Side-chain swaps in an antibody against a Streptomyces surface antigen domain

Asp78 puts a negative charge in the middle of our site on the target, a surface antigen domain-containing protein from Streptomyces. The binder, an antibody Fv, starts with salt bridges to it from H:Arg50 and H:Arg59 and a hydrogen bond from H:Tyr33. Nothing here is measured in a lab: structures and outcomes alike are computed.

The prefixes H: and L: mark the binder's heavy and light chains, and residues without a prefix belong to the target. Numbering runs sequentially along each chain. Each variant is compared with the parent sequence, meaning the best design so far.

Target: MTAGALAVLSVLLSVPSAEATGSAARQGNRITVYGSGLHVDSVTTARTPHRIHAQALLTLREKNGKRKRNLRGWTSADTNGDTDHTSWSINENFPNGSRLCTEWKDLSGQILPGMACMIIHR

Starting binder: VH: EVQLVESGAEVKKPGSSVKVSCKASGGNFRFHYFSWVRQAPGQGLEWMGRIHSFFGQIRYAQKFQGRVTITADESTSTAYMELSSLRSEDTAVYYCARTRDEQVNSAMGYWGQGTTVTVSS VL: QSALTQPASVSGSLGQSVTISCTGTSSDSGRLLYVSWYQQHPGKAPNLMIYDSTRASGVSNRFSGSKSGNTASLTISGLQAEDEADYYCSSITSSYKVVFGGGTKLTVL

This is the structural model for those sequences.
Amino acid sequence: MTAGALAVLSVLLSVPSAEATGSAARQGNRITVYGSGLHVDSVTTARTPHRIHAQALLTLREKNGKRKRNLRGWTSADTNGDTDHTSWSINENFPNGSRLCTEWKDLSGQILPGMACMIIHR
Amino acid sequence: EVQLVESGAEVKKPGSSVKVSCKASGGNFRFHYFSWVRQAPGQGLEWMGRIHSFFGQIRYAQKFQGRVTITADESTSTAYMELSSLRSEDTAVYYCARTRDEQVNSAMGYWGQGTTVTVSS
Amino acid sequence: QSALTQPASVSGSLGQSVTISCTGTSSDSGRLLYVSWYQQHPGKAPNLMIYDSTRASGVSNRFSGSKSGNTASLTISGLQAEDEADYYCSSITSSYKVVFGGGTKLTVL
């Protein structure tokens, strides 16, 4: 794990009992999906390094990376130390092979590196 | 349909503490901010603080720092606010509120019915 | 008392439009971030109307929110008797704390 991934995981370590379905990280951005099978209950995302009032976006994408639609628009984040975080309740079934991705922007609107994606599968 | 049900009215003496509960139903308790907002008679809304039920991040309004404790218990789907060292000016209706599913930081889309706390000697 | 200033009262006649302002403090070049508007009828809990210029689910399209610089506005068109209530704006500070405006009493004439 990279240092950024460890920082994201340390935020998650303070959380009660629920188990993630899966998690993925890229360049300090982590997506975590909670659910079972093709059902997604919730998505969390965390990013290092901290940016004041950063926002996160949740998208549904095709295998080639092309965006199909926004599942949740740009959403305000909060901060714990050097980590920004936010979460969404989803409660939706997705087709096998669906790709859920998070990306971040700073307060100026600049897209930050590290789109992270999870594949929803049986 | 998310519902927030608060504990019953309280009458307290100055110097004591009060702990108000907020039981959530009709939605997922996890992954949301729960805020506490009070309103003194004839006055405006005053935000006291909030907790994220999953990340555990807590923020308190400066005015209440040191006197307020906000907690959440996922096993009972209940958020709590405890205010200590009560004074007569703490007499107010205390609301709990939860963020909407698509707005986690600022928009309080679901509100409890309010708990009247009266501080008198 | 708060960092957000609202007029104490506004009034309008049935069928007219009114605008309620919410202005940040002069001591902070701070932008109003994630501005929300709440309606509160006497004896009731607040009800979310607008968040970040989006109407909350079930809120009439007579309500709209906007922001320009350091001032946010709630506009209510086609005033109806039930719009008579107190209205509060809120924002988030740079330290991630929520603040409310002082509230505006709307009277429908």

1. In CDR-L3, L:Tyr96 lies against His53, Ala77, Asp78 and Thr79 and hydrogen-bonds to the His53 backbone. Would the L:Y96R variant be a stronger or a weaker candidate? Far weaker, the prediction says. No reliable pose emerges, but a flexible, charged chain is plausibly a poor substitute for a broad ring, even near Asp78.

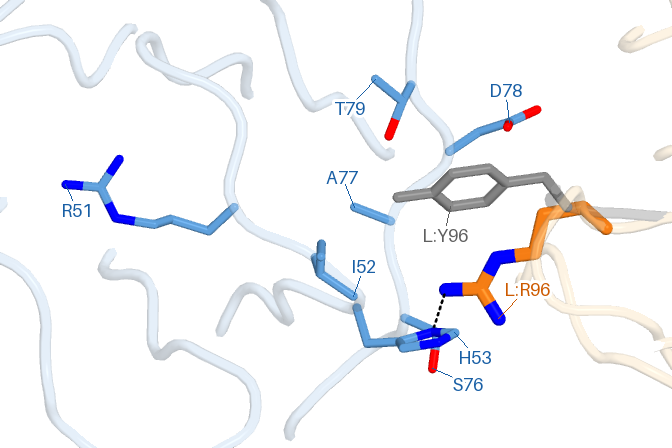
L:Y96R is shown with the old side chain gray, the new one orange, and target residues including His53, Ala77, Asp78 and Thr79 blue. Each close-up shows one of several predicted models, with close polar atoms joined by dashes; a bond that most other predictions lack is treated as absent in the text.

2. H:Arg59, in CDR-H2, pairs with Asp78 and hydrogen-bonds to the Thr79 backbone. Could H:R59T weaken the interaction? Yes, it is predicted to weaken it greatly. The new contacts are uncertain, though threonine presumably lacks both the charge and the reach for this job.

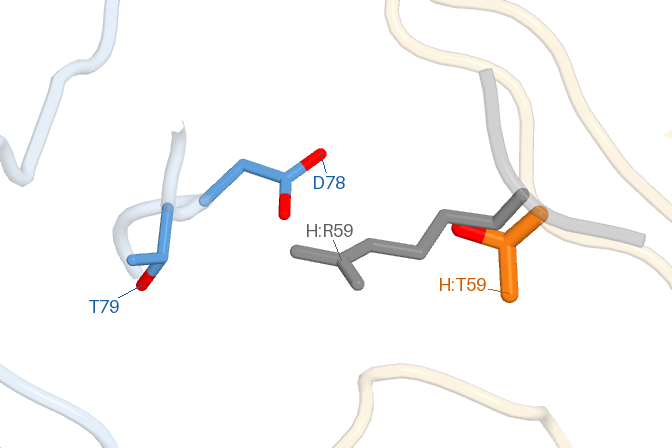
H:R59T is shown with Asp78 and Thr79.

3. H:Ser53, also in CDR-H2, has no consistent contact with the target. Does H:S53G enhance binding? No, it sharply reduces predicted binding and leaves the pose in doubt. Contacts do not explain this; perhaps glycine loosens the loop that positions the neighbouring aromatic residues.

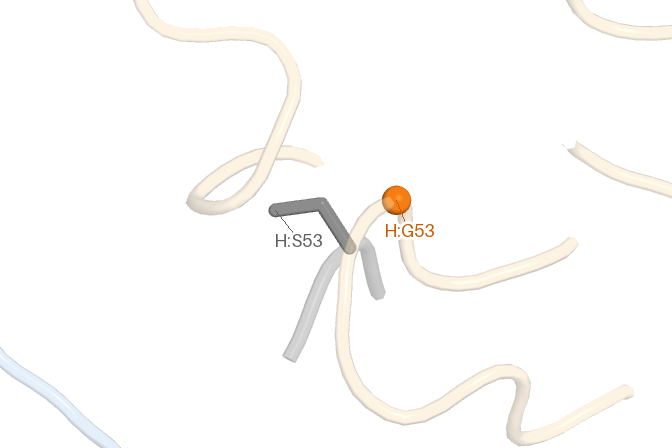
H:S53G is shown with no target residue close enough to draw.

4. Return to H:Arg59 and its hold on Asp78 and Thr79. Does the H:R59S variant lose or gain affinity? It is computed to lose a great deal, with no trustworthy pose to inspect. As with threonine, a short hydroxyl side chain apparently cannot replace the salt bridge.

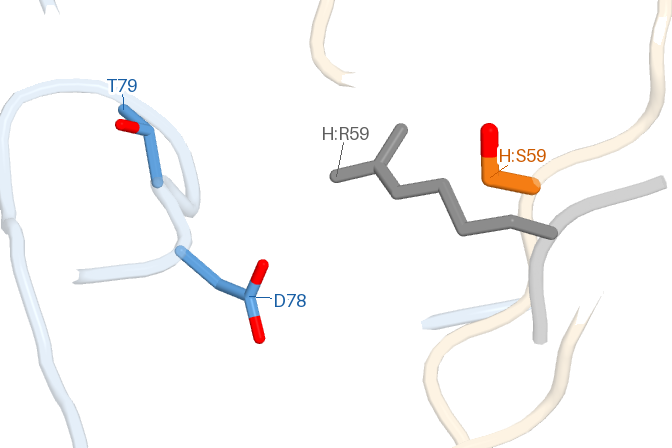
H:R59S is shown beside Asp78 and Thr79.

5. L:Y96A trims the ring that spans His53 and Ala77 to Thr79 down to a methyl group. Does this variant show enhanced affinity over the parent sequence? No, predicted affinity is much diminished. The binder cannot be placed with confidence, and losing the ring's packing and hydrogen bond is the likely cause.

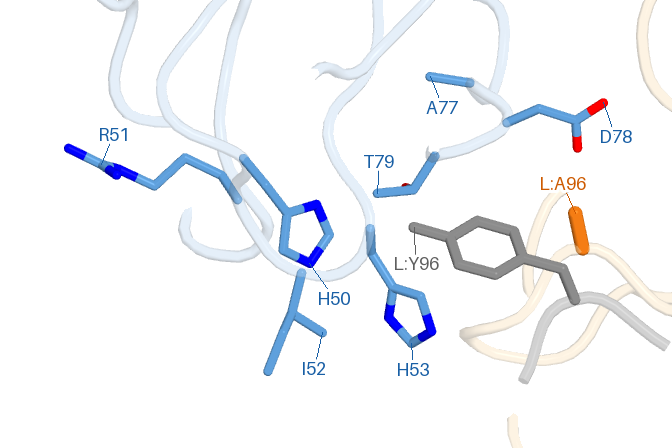
L:Y96A is shown with His50 to His53 and Ala77 to Thr79.

6. H:Phe54, in CDR-H2, rests on the strand residues Tyr34 and Thr44. Does H:F54S retain less affinity than the parent sequence? Yes, far less is expected. There is no dependable pose, but serine is probably too small and polar to cover that surface.

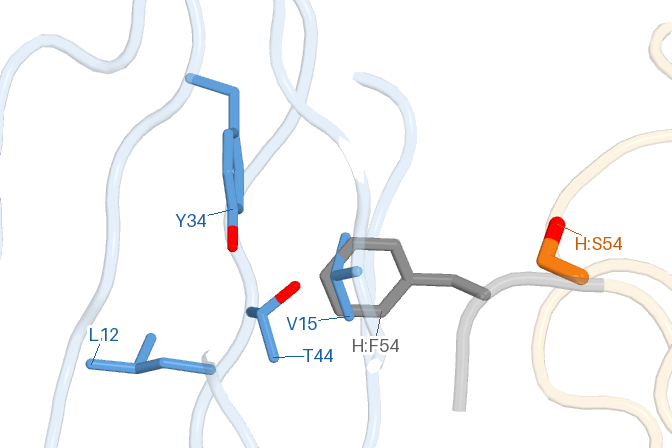
H:F54S is shown with Leu12, Val15, Tyr34 and Thr44.

7. L:Y96N puts an amide where the tyrosine meets His53, Ala77, Asp78 and Thr79. Would that make a stronger or a weaker candidate? Weaker, as modelled. L:Asn96 hydrogen-bonds to the Ala77 backbone, and the pose shifts. H:Gln57 gains a hydrogen bond to His85, while H:Phe31 loses packing against Thr44 and Ser87, and H:Phe55 against His85. Together with arginine and alanine, this suggests that the tyrosine helps seat the whole binder.

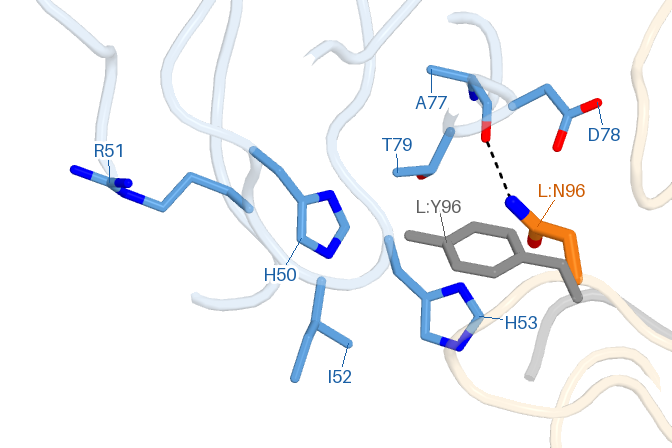
L:Y96N is shown with His53, Ala77, Asp78 and their neighbours.

8. H:Val104, in CDR-H3, only grazes Thr75, Ser76, Thr86 and Ser87. Could H:V104S weaken the interaction? Unlikely; it is predicted to strengthen it, and the swap joins the parent sequence. H:Ser104 just brushes Thr75, while L:Leu33 gains packing against Leu107 and H:Tyr33 loses its packing against Asp78. These contacts hardly explain the gain, though a small polar residue may suit such hydroxyl-rich surroundings.

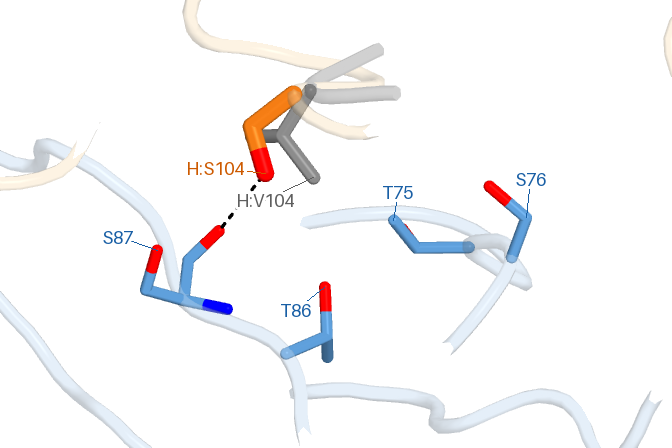
H:V104S is shown with Thr75, Ser76, Thr86 and Ser87.

9. L:Ser94, in CDR-L3, makes only glancing contact with Ile52 and His53. Does L:S94M enhance binding? Yes, modelled binding improves, and the swap is carried forward. L:Met94 settles against Ile52, and its backbone hydrogen-bonds to His53. L:Tyr96 now reaches Ile52 too, and H:Ser104 gains a hydrogen bond to Thr86. The longer, nonpolar side chain probably helps by burying the isoleucine.

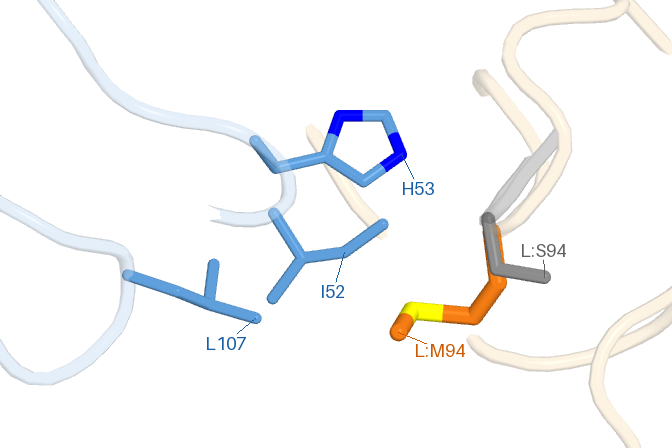
L:S94M is shown with Ile52, His53 and Leu107.

10. In the current parent sequence, H:Gln57 of CDR-H2 skims Asp78, Thr79, Asn80 and His85. Does H:Q57I lose or gain affinity? It gains predicted affinity and is kept. H:Ile57 fits against Asp78 and Asn80, while H:Phe55 adds packing against Ser87 and a hydrogen bond from its backbone to Asn80. Even polar residues offer surface to lean on, and a compact, branched side chain may use it better than a mobile amide.

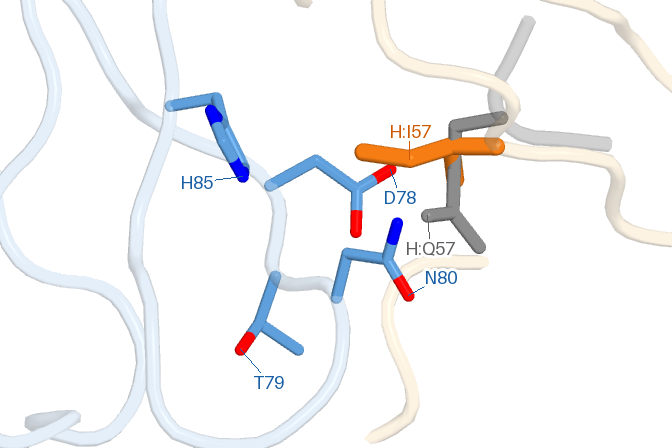
H:Q57I is shown with Asp78, Thr79, Asn80 and His85.

11. H:I57Y replaces that isoleucine, lodged against Asp78 and Asn80, with a ring. Is affinity enhanced over the parent sequence? No, computed affinity falls, so isoleucine stays. H:Tyr57 contacts Asn80 and His85, but the hydrogen bonds from H:His52 to Ser87 and from H:Phe55 to Asn80 disappear, as does the packing of H:Phe54 against Tyr34. The extra bulk seems to displace the rest of the loop.

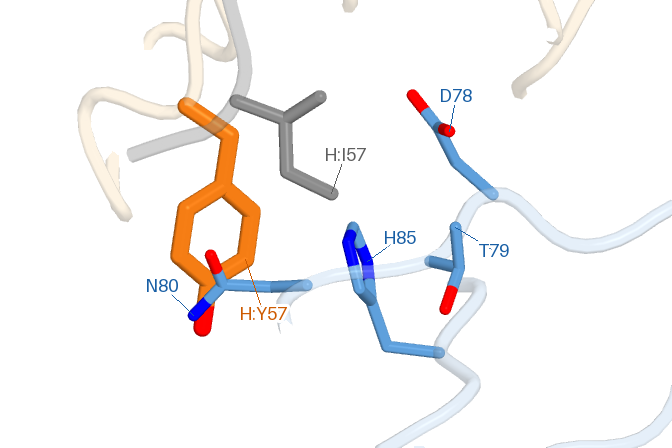
H:I57Y is shown beside Asp78, Thr79, Asn80 and His85.

12. H:Glu102, in CDR-H3, lies against Arg72. Does H:E102K retain less affinity? Yes, it is predicted to retain less. H:Lys102 still touches Arg72, and contacts appear from the H:Asn105 backbone to Ser76 and from L:Ile92 to His53. However, H:Asp101 loses its backbone pairing with Ser89, and H:Ser104 its hydrogen bonds to Thr86 and the Ser87 backbone. Putting like charges together may unsettle the loop.

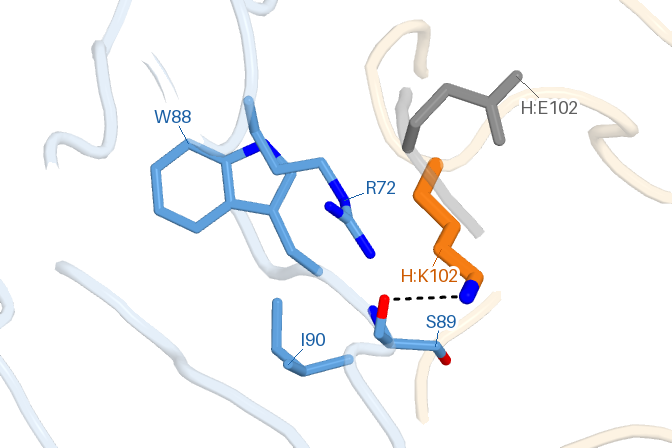
H:E102K is shown with Arg72, Trp88, Ser89 and Ile90.

13. In the parent sequence, H:Ser104 hydrogen-bonds to Thr86 and the Ser87 backbone. Does H:S104M enhance binding? No, it reduces expected binding. H:Met104 merely brushes Thr75 and Thr86, and the hydrogen bonds from H:Asp101 to Ser89 and from H:Asn105 to Ala77 are lost. With valine also behind serine, this position appears to prefer a small hydroxyl side chain to a hydrophobic one.

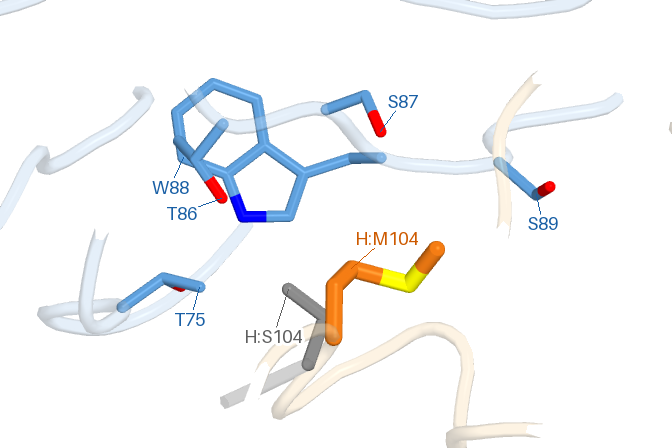
H:S104M is shown with Thr75 and Thr86 to Ser89.

14. L:Tyr34, in CDR-L1, sits against His53, Gln55 and Ser76 and hydrogen-bonds to the His53 backbone. Would L:Y34H be a stronger or a weaker candidate? Neither; it is predicted to be about equivalent, and the parent sequence keeps tyrosine. L:His34 still meets Gln55 and Ser76, while L:Met94 picks up packing against His53. A smaller ring may suffice when a neighbour compensates.

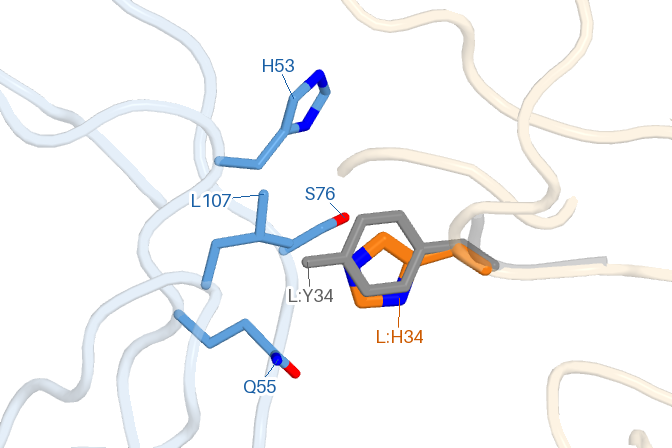
L:Y34H is shown with His53, Gln55, Ser76 and Leu107.

The best design overall is H:Q57I+H:V104S+L:S94M, which has a confidently modelled interface and is predicted to bind far better than the start.

Final binder: VH: EVQLVESGAEVKKPGSSVKVSCKASGGNFRFHYFSWVRQAPGQGLEWMGRIHSFFGIIRYAQKFQGRVTITADESTSTAYMELSSLRSEDTAVYYCARTRDEQSNSAMGYWGQGTTVTVSS VL: QSALTQPASVSGSLGQSVTISCTGTSSDSGRLLYVSWYQQHPGKAPNLMIYDSTRASGVSNRFSGSKSGNTASLTISGLQAEDEADYYCSSITMSYKVVFGGGTKLTVL

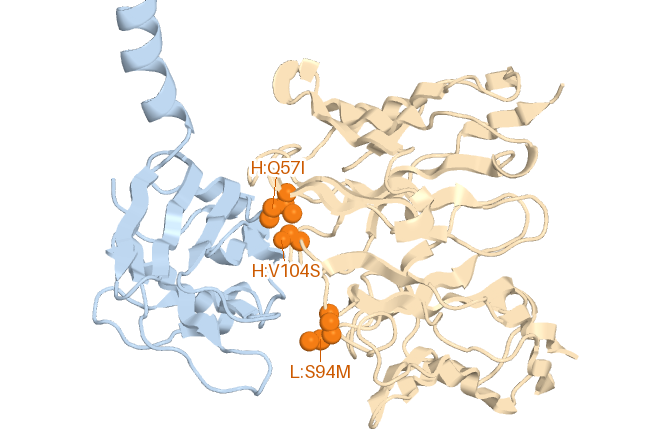
The whole final complex is shown with the target pale blue, the binder pale orange, and the side chains changed by H:Q57I+H:V104S+L:S94M as orange spheres.

What, then, does this target want? The predictions favor a long, positive side chain at H:Arg59 for Asp78, an aromatic ring at H:Phe54 over Tyr34 and Thr44, and L:Tyr96 spanning His53, Asp78 and Thr79. Around those anchors, they favor compact hydrophobic packing at H:Ile57, a longer nonpolar chain at L:Met94 against Ile52, and a small hydrogen-bonding residue at H:Ser104 beside Thr86 and Ser87. Histidine is tolerated in place of L:Tyr34.

They disfavor shrinking the anchors or trading the L:Tyr96 ring for a charge. They also argue against a bulky ring in place of H:Ile57, a hydrophobic residue in place of H:Ser104, lysine facing Arg72, and glycine in place of H:Ser53, which seems to matter without any steady contact of its own.